The target is the AP complex subunit sigma from Agaricomycetes.

Target sequence: MIHAVLIFNTSGVARLTKFYTPLHQSSQTLVQKIFSLIHSRPAGLCNFLDAPELEAFLGPKDEVGERWQVVYRNYATLYFVFIVDGAESELGILDLIQVLVECLDRAFENVCELDLVFHFDEVHHILAEIIQGGLVLETNVEEIDASGM

Starting minibinder sequence: SSEKEKKKLKKKAYEYFELMGMSAKEILDLLGDFEEESKNRTGLSPKKLKKNQLMEEILKELREEYAKIEAQ

All structures here were predicted, and every binding outcome was computed from their interfaces rather than measured.

## Trial 1: Lys12 and Asp33

The starting design served as the first reference. Binder Lys12 in helix 1 formed a salt bridge with target Asp121, as did binder Asp33 in helix 2 with target Arg15. With Lys12 to Arg and Asp33 to Asn in place, predicted binding fell, and the edits were dropped.

Arg12 kept its bridge and leaned on target Phe118, whereas neutral Asn33 found no steady partner. The lost charge pair was a likely cause, although neither edit was tested alone.

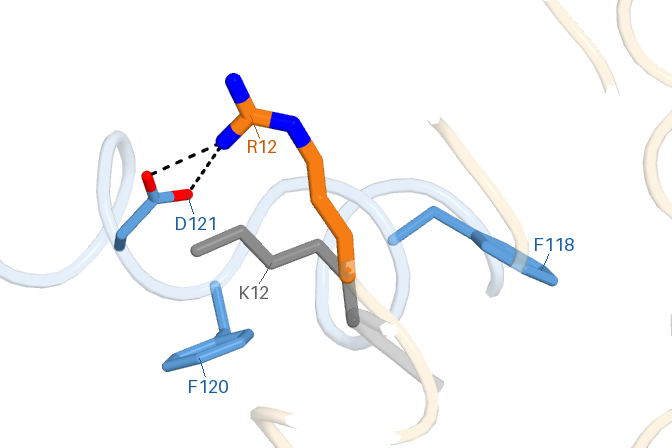
Lys12 to Arg, with the old side chain in gray, the new one in orange, and target Phe118, Phe120 and Asp121 in blue. Dashes in these pictures mark polar contacts in a single prediction; the text counts only contacts that most of the models share.

## Trial 2: Glu37, Arg41 and Lys51

The edits were Glu37 to Gln in helix 2, Arg41 to Gln in the following loop and Lys51 to His in helix 3. Glu37 had lain near the similarly charged target Glu113, Arg41 had grazed target residues 110 to 112, and Lys51 had lacked a steady contact. In the predictions, this variant seemed to bind more strongly than the reference, which it replaced.

Gln37 hydrogen-bonded to target Glu113, and His51 to target His119. Either bond, or relief of charge repulsion, may have helped.

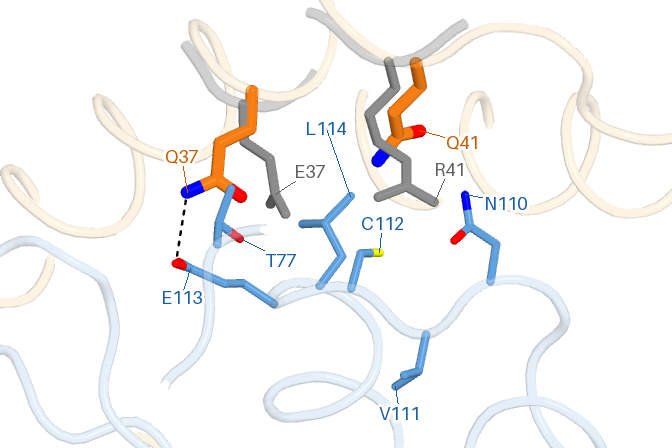
Glu37 to Gln and Arg41 to Gln, with target Asn110, Cys112 and Glu113.

## Trial 3: Lys12, Glu15 and Phe34

In helix 1, Lys12 touched target Phe118 and Asp121, and Glu15 rested on target Phe120. In helix 2, Phe34 covered target Glu113, Leu114 and Val117. The computed outcome for Lys12 to Tyr, Glu15 to Asp and Phe34 to Tyr, against the reference, was a large loss, and none was kept.

Asp15 still reached Phe120, but Tyr12 gave up the salt bridge, Tyr34 held only Leu114, and binder His51 lost its hydrogen bond. Both polar pairing and nonpolar packing probably suffered.

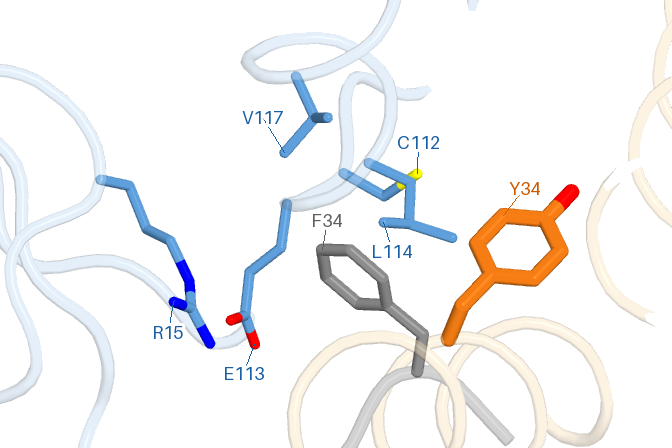
Phe34 to Tyr, with target Glu113, Leu114 and Val117.

## Trial 4: Ala13 and Leu59

Ala13 in helix 1 and Leu59 in helix 3 both met target Phe118, and Leu59 also met target Leu114. Consider Ala13 to Ser with Leu59 to Phe, which greatly worsened predicted binding and was set aside.

Both new residues kept those partners, yet binder Leu30 left target Arg15, and binder Ser45 and Lys48 loosened their hold on target Glu109. Extra polarity or bulk beside Phe118 may have shifted the whole binder.

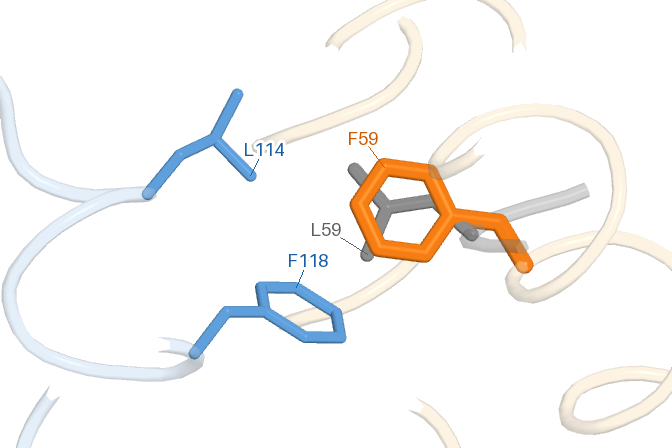
Leu59 to Phe, with target Leu114 and Phe118.

## Trial 5: Glu15, Leu44 and His51

Binder Glu15 lay against target Phe120, loop residue Leu44 met target Asn110, and His51 bonded to target His119. With Glu15 to Ser, Leu44 to Gln and His51 to Arg in place, modelled binding fell sharply, so the reference stood.

Ser15 still touched Phe120, but Gln44 had no stable partner and Arg51 only brushed target Ala107 and Phe108. Contact with target Glu109 also thinned, suggesting poorer anchoring of the loop and helix 3.

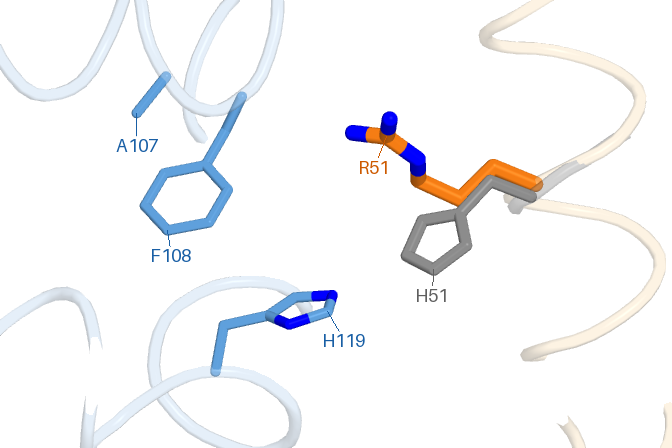
His51 to Arg, with target Ala107, Phe108 and His119.

## Trial 6: His51

The sole edit, His51 to Glu, replaced the helix 3 residue that hydrogen-bonded to target His119. The variant appeared in the model to bind more strongly than the reference and was carried forward.

Glu51 kept that bond, perhaps with its carboxylate as a better acceptor. The contacts did not fully explain the gain, since Glu51 sat near the negative target Asp115 and binder Lys48 lost its bond to the backbone of target Glu109.

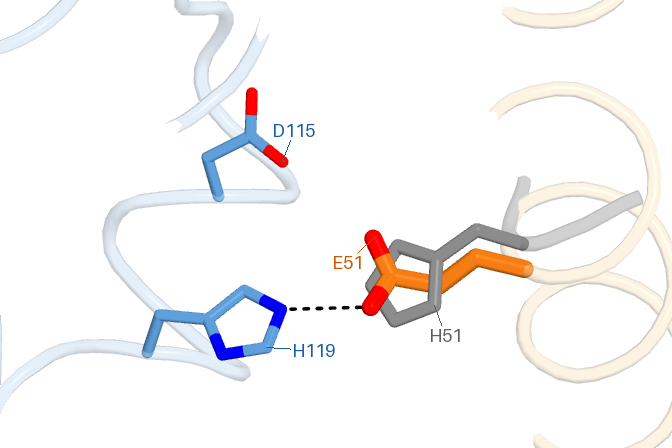
His51 to Glu, with target Asp115 and His119.

## Trial 7: Phe17, Glu51 and Met55

Phe17 in helix 1 skimmed target Val117. In helix 3, Glu51 bonded to target His119 and Met55 lay on target Leu114 and Phe118. Relative to the reference, the predicted result of Phe17 to Lys, Glu51 to Arg and Met55 to Phe was a large loss, and the edits were discarded.

Lys17 made no lasting contact, Phe55 kept methionine's partners, and Arg51 exchanged the His119 bond for a salt bridge with target Asp115. Meanwhile binder Asp33 lost its bridge to target Arg15 and binder Phe34 lost packing, which may have outweighed the new charge pair.

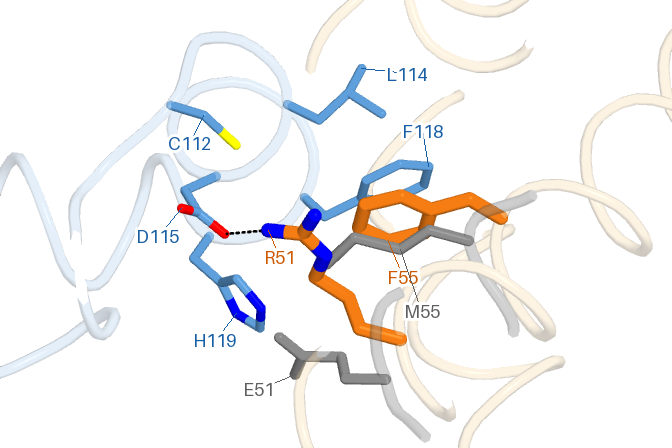
Met55 to Phe and Glu51 to Arg, with target Leu114, Asp115, Phe118 and His119.

## Trial 8: Phe17, Gln37 and Lys48

Binder Phe17 grazed target Val117, and Gln37 bonded to target Glu113. Lys48 in helix 3 engaged the target's Phe108 backbone, touched its Glu109 and paired with its Asp115. Phe17 to Ile, Gln37 to Tyr and Lys48 to Met together worsened computed binding greatly and were not retained.

Ile17 had no steady contact, Tyr37 lay on target Cys112 and Leu114, and Met48 kept only Glu109. Methionine lacks lysine's charged amino group, and nonpolar contact apparently could not replace the polar bonds lost at positions 37 and 48.

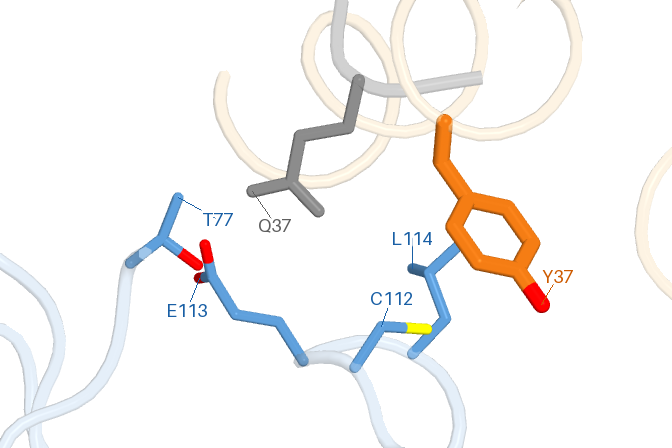
Gln37 to Tyr, with target Cys112, Glu113 and Leu114.

## Trial 9: Lys12 and Ile58

Lys12 in helix 1 and Ile58 in helix 3 both touched target Phe118, and Lys12 also lay along target Asp121. With Lys12 to Arg and Ile58 to Val in place, expected binding fell, leaving the reference unchanged.

Both still reached Phe118, and Arg12 kept the salt bridge, though not the packing, with Asp121. The shorter valine or bulkier arginine may have fitted less closely.

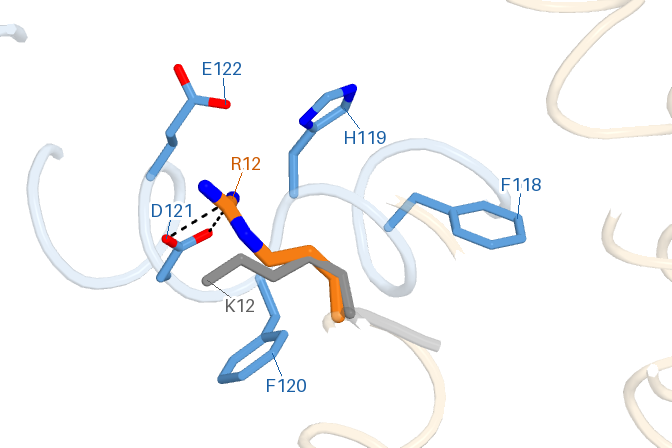
Lys12 to Arg, with target Phe118, Phe120 and Asp121.

## Trial 10: Leu9, Tyr16 and Phe34

The edits were Leu9 to Tyr, Tyr16 to Met and Phe34 to Tyr. In helix 1, Leu9 had touched target Phe118, while Tyr16 had hydrogen-bonded to the target's Arg15 backbone and rested on its Val117 and Phe120. Phe34 had covered the patch around target Leu114. The variant was predicted to bind far less strongly than the reference and was dropped.

Tyr9 added contact with target His119, and Tyr34 with target Arg15. Met16 preserved the packing but not the backbone bond, a plausible though unisolated cause of the decline.

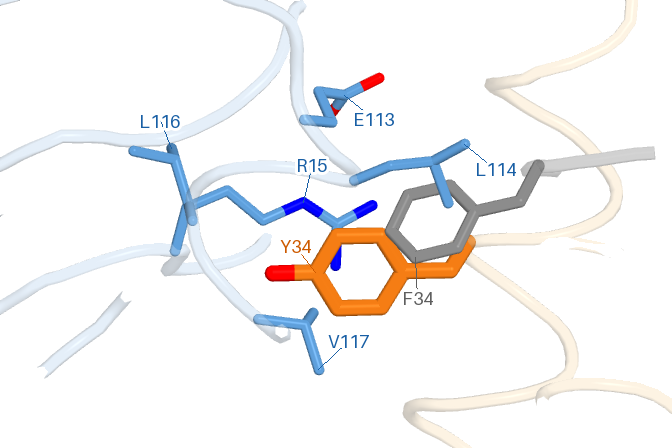
Phe34 to Tyr, with target Arg15, Glu113, Leu114 and Val117.

## Trial 11: Phe34, Gln41 and Glu51

Binder Phe34 sat on the target's Leu114 patch, Gln41 brushed target Cys112, and Glu51 bonded to target His119. The modelled outcome for Phe34 to Gln, Gln41 to Ile and Glu51 to Leu was a large loss against the reference, which stayed.

The variant could not be placed reliably on the target, so its contacts were unknown. Putting a polar amide on a largely nonpolar patch and removing a hydrogen-bonding group could both have hurt.

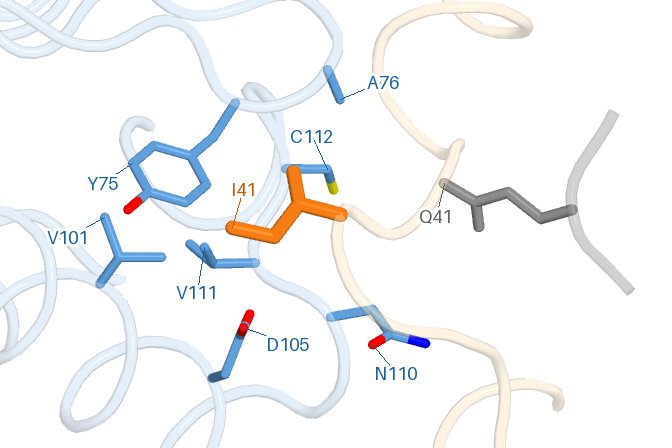
Gln41 to Ile, laid onto the reference's pose, with target Asn110, Val111 and Cys112.

## Trial 12: Asp33, Gln41 and Glu51

Binder Asp33 paired with target Arg15, Gln41 skimmed target Cys112, and Glu51 bonded to target His119. Consider Asp33 to Phe, Gln41 to Phe and Glu51 to Ile, which made predicted binding much worse and went no further.

Phe33 met target Glu113 and Phe41 met target Leu114, while Ile51 scarcely reached Leu114 and His119. The salt bridge and His119 bond vanished, as did binder Gln37's bond to Glu113. These polar sites probably gained too little from hydrophobic replacements.

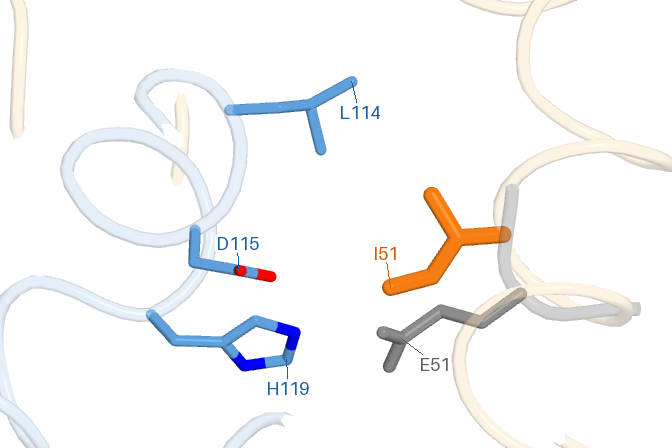
Glu51 to Ile, with target Leu114, Asp115 and His119.

## Trial 13: Tyr16

Binder Tyr16 combined a hydrogen bond to the target's Arg15 backbone with ring contact on its Val117 and Phe120. With Tyr16 to Glu alone in place, computed binding fell steeply, and the tyrosine was retained.

No dependable bound arrangement emerged. A shorter, charged side chain presumably could neither cover the nonpolar surface nor reproduce the hydroxyl's bond.

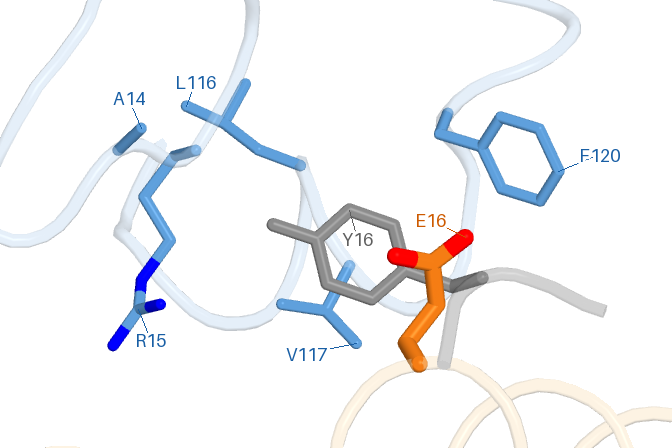
Tyr16 to Glu, with target Arg15, Val117 and Phe120.

## Trial 14: Phe34, Glu51 and Leu59

The edits were Phe34 to Ile, Glu51 to His and Leu59 to Phe. Phe34 had spanned target Glu113, Leu114 and Val117, Glu51 had bonded to target His119, and Leu59 had touched target Leu114 and Phe118. In the model, the variant seemed to bind less strongly than the reference and was not adopted.

Ile34 reached only Leu114, His51 kept the hydrogen bond, and Phe59 added Val117. Reversing the edit of trial 6 probably contributed, though the other edits may have mattered too.

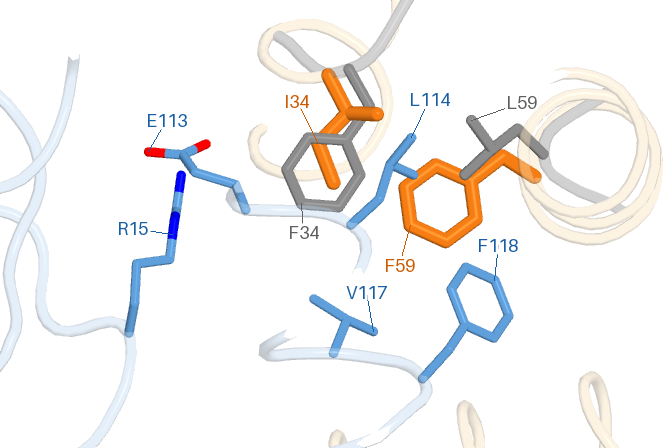
Phe34 to Ile and Leu59 to Phe, with target Leu114, Val117 and Phe118.

## Trial 15: Phe34 and Leu44

Binder Phe34 covered the target's Leu114 patch, while loop residue Leu44 now only grazed target Glu109 and Asn110. The predicted outcome for Phe34 to Ile with Leu44 to Asn was a wash against the reference, which was kept.

Ile34 again held only Leu114, but Asn44 hydrogen-bonded to Asn110, binder Asp33 to target Asn9, and binder Lys48 to the Glu109 backbone. These bonds may have offset the reduced packing at position 34.

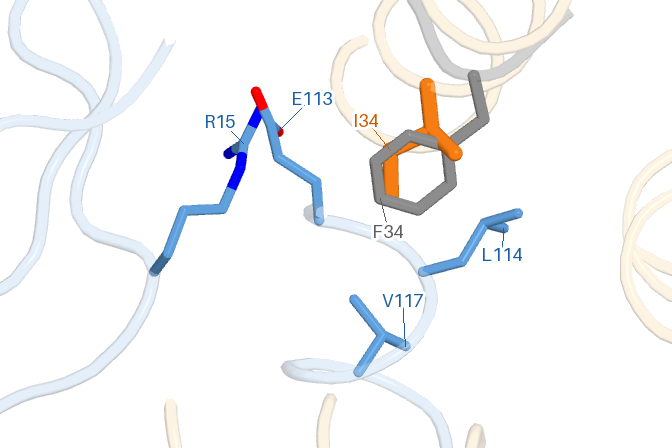
Phe34 to Ile, with target Glu113, Leu114 and Val117.

## Trial 16: Phe34 and Gln41

Binder Phe34 lay across target Glu113, Leu114 and Val117, and Gln41 lightly touched target Cys112. Consider Phe34 to Leu with Gln41 to Arg, which improved predicted binding and became the reference.

Leu34 kept all the ring's partners, and the restored Arg41 brushed the target between Phe108 and Asp115. Binder Lys12 gained target Phe120 and binder Leu30 gained Val117, although some contact with target Glu109 and Leu114 was lost elsewhere. Leucine may have let helix 2 settle more closely, but its effect could not be separated from arginine's.

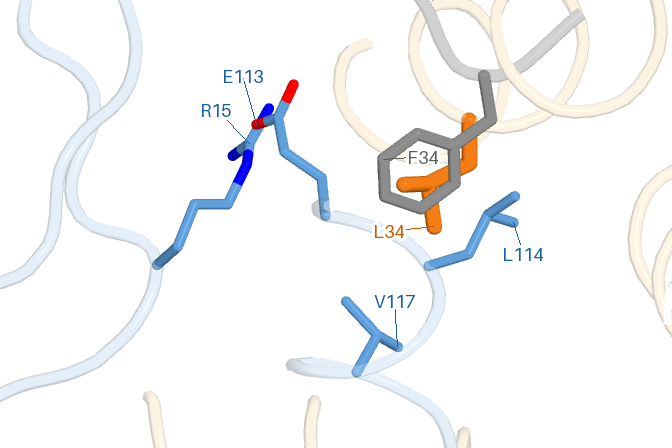
Phe34 to Leu, with target Glu113, Leu114 and Val117.

## Trial 17: Gln37 and Met55

Binder Gln37 bonded to target Glu113, and Met55 rested on target Leu114 and Phe118. With Gln37 to Glu and Met55 to Glu in place, modelled binding stayed about level, and the reference remained.

Glu37 hydrogen-bonded to the backbone of Glu113 and Leu114, while Glu55 kept Phe118 but left Leu114. The new acids lay near target Glu113 and Asp115 respectively, so the backbone bonds may have balanced charge repulsion.

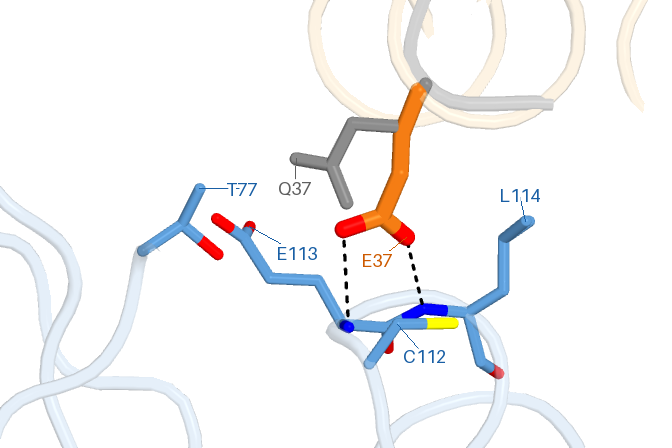
Gln37 to Glu, with target Cys112, Glu113 and Leu114.

## The final design and its interface

The best design came from trial 16. It differed from the start by Phe34 to Leu, Glu37 to Gln and Lys51 to Glu, and was predicted to bind far better, with a confidently modelled interface.

Final sequence: SSEKEKKKLKKKAYEYFELMGMSAKEILDLLGDLEEQSKNRTGLSPKKLKENQLMEEILKELREEYAKIEAQ

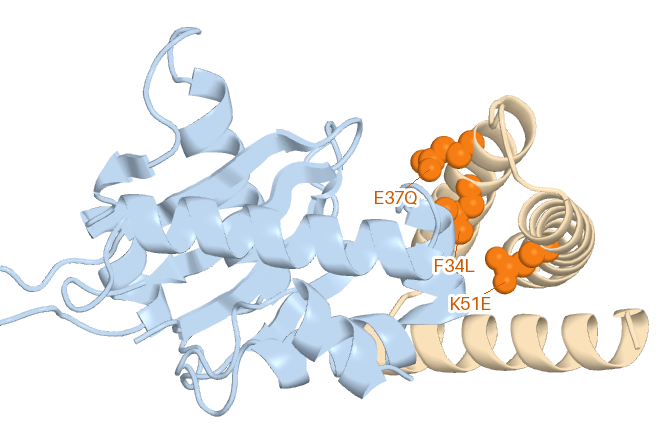
The final complex, with the target in pale blue, the binder in pale orange and side chains that differ from the start as orange spheres.

The predictions favored a largely nonpolar cover over target Leu114, Val117, Phe118 and Phe120. Binder Leu9, Ala13, Met55, Ile58 and Leu59 surrounded Phe118, while Tyr16, Leu19, Leu30 and Leu34 covered the neighboring surface. Position 16 did best with tyrosine, which offered both a ring and a hydrogen bond. At position 34, leucine accompanied a gain, whereas tyrosine and glutamine appeared only in much poorer variants that also carried other edits.

Around this core, the predictions favored matched polar groups: binder Lys12 with target Asp121, Asp33 with target Arg15, Lys48 with target Asp115, and Glu51 with target His119. Binder Gln37 suited target Glu113, although glutamate was tolerated in a variant where it reached the backbone. The predictions weighed against an acid at position 16 and, on the evidence of combined edits, against phenylalanine at 59, arginine at 51, and trading the salt bridges and hydrogen bonds for hydrophobic bulk.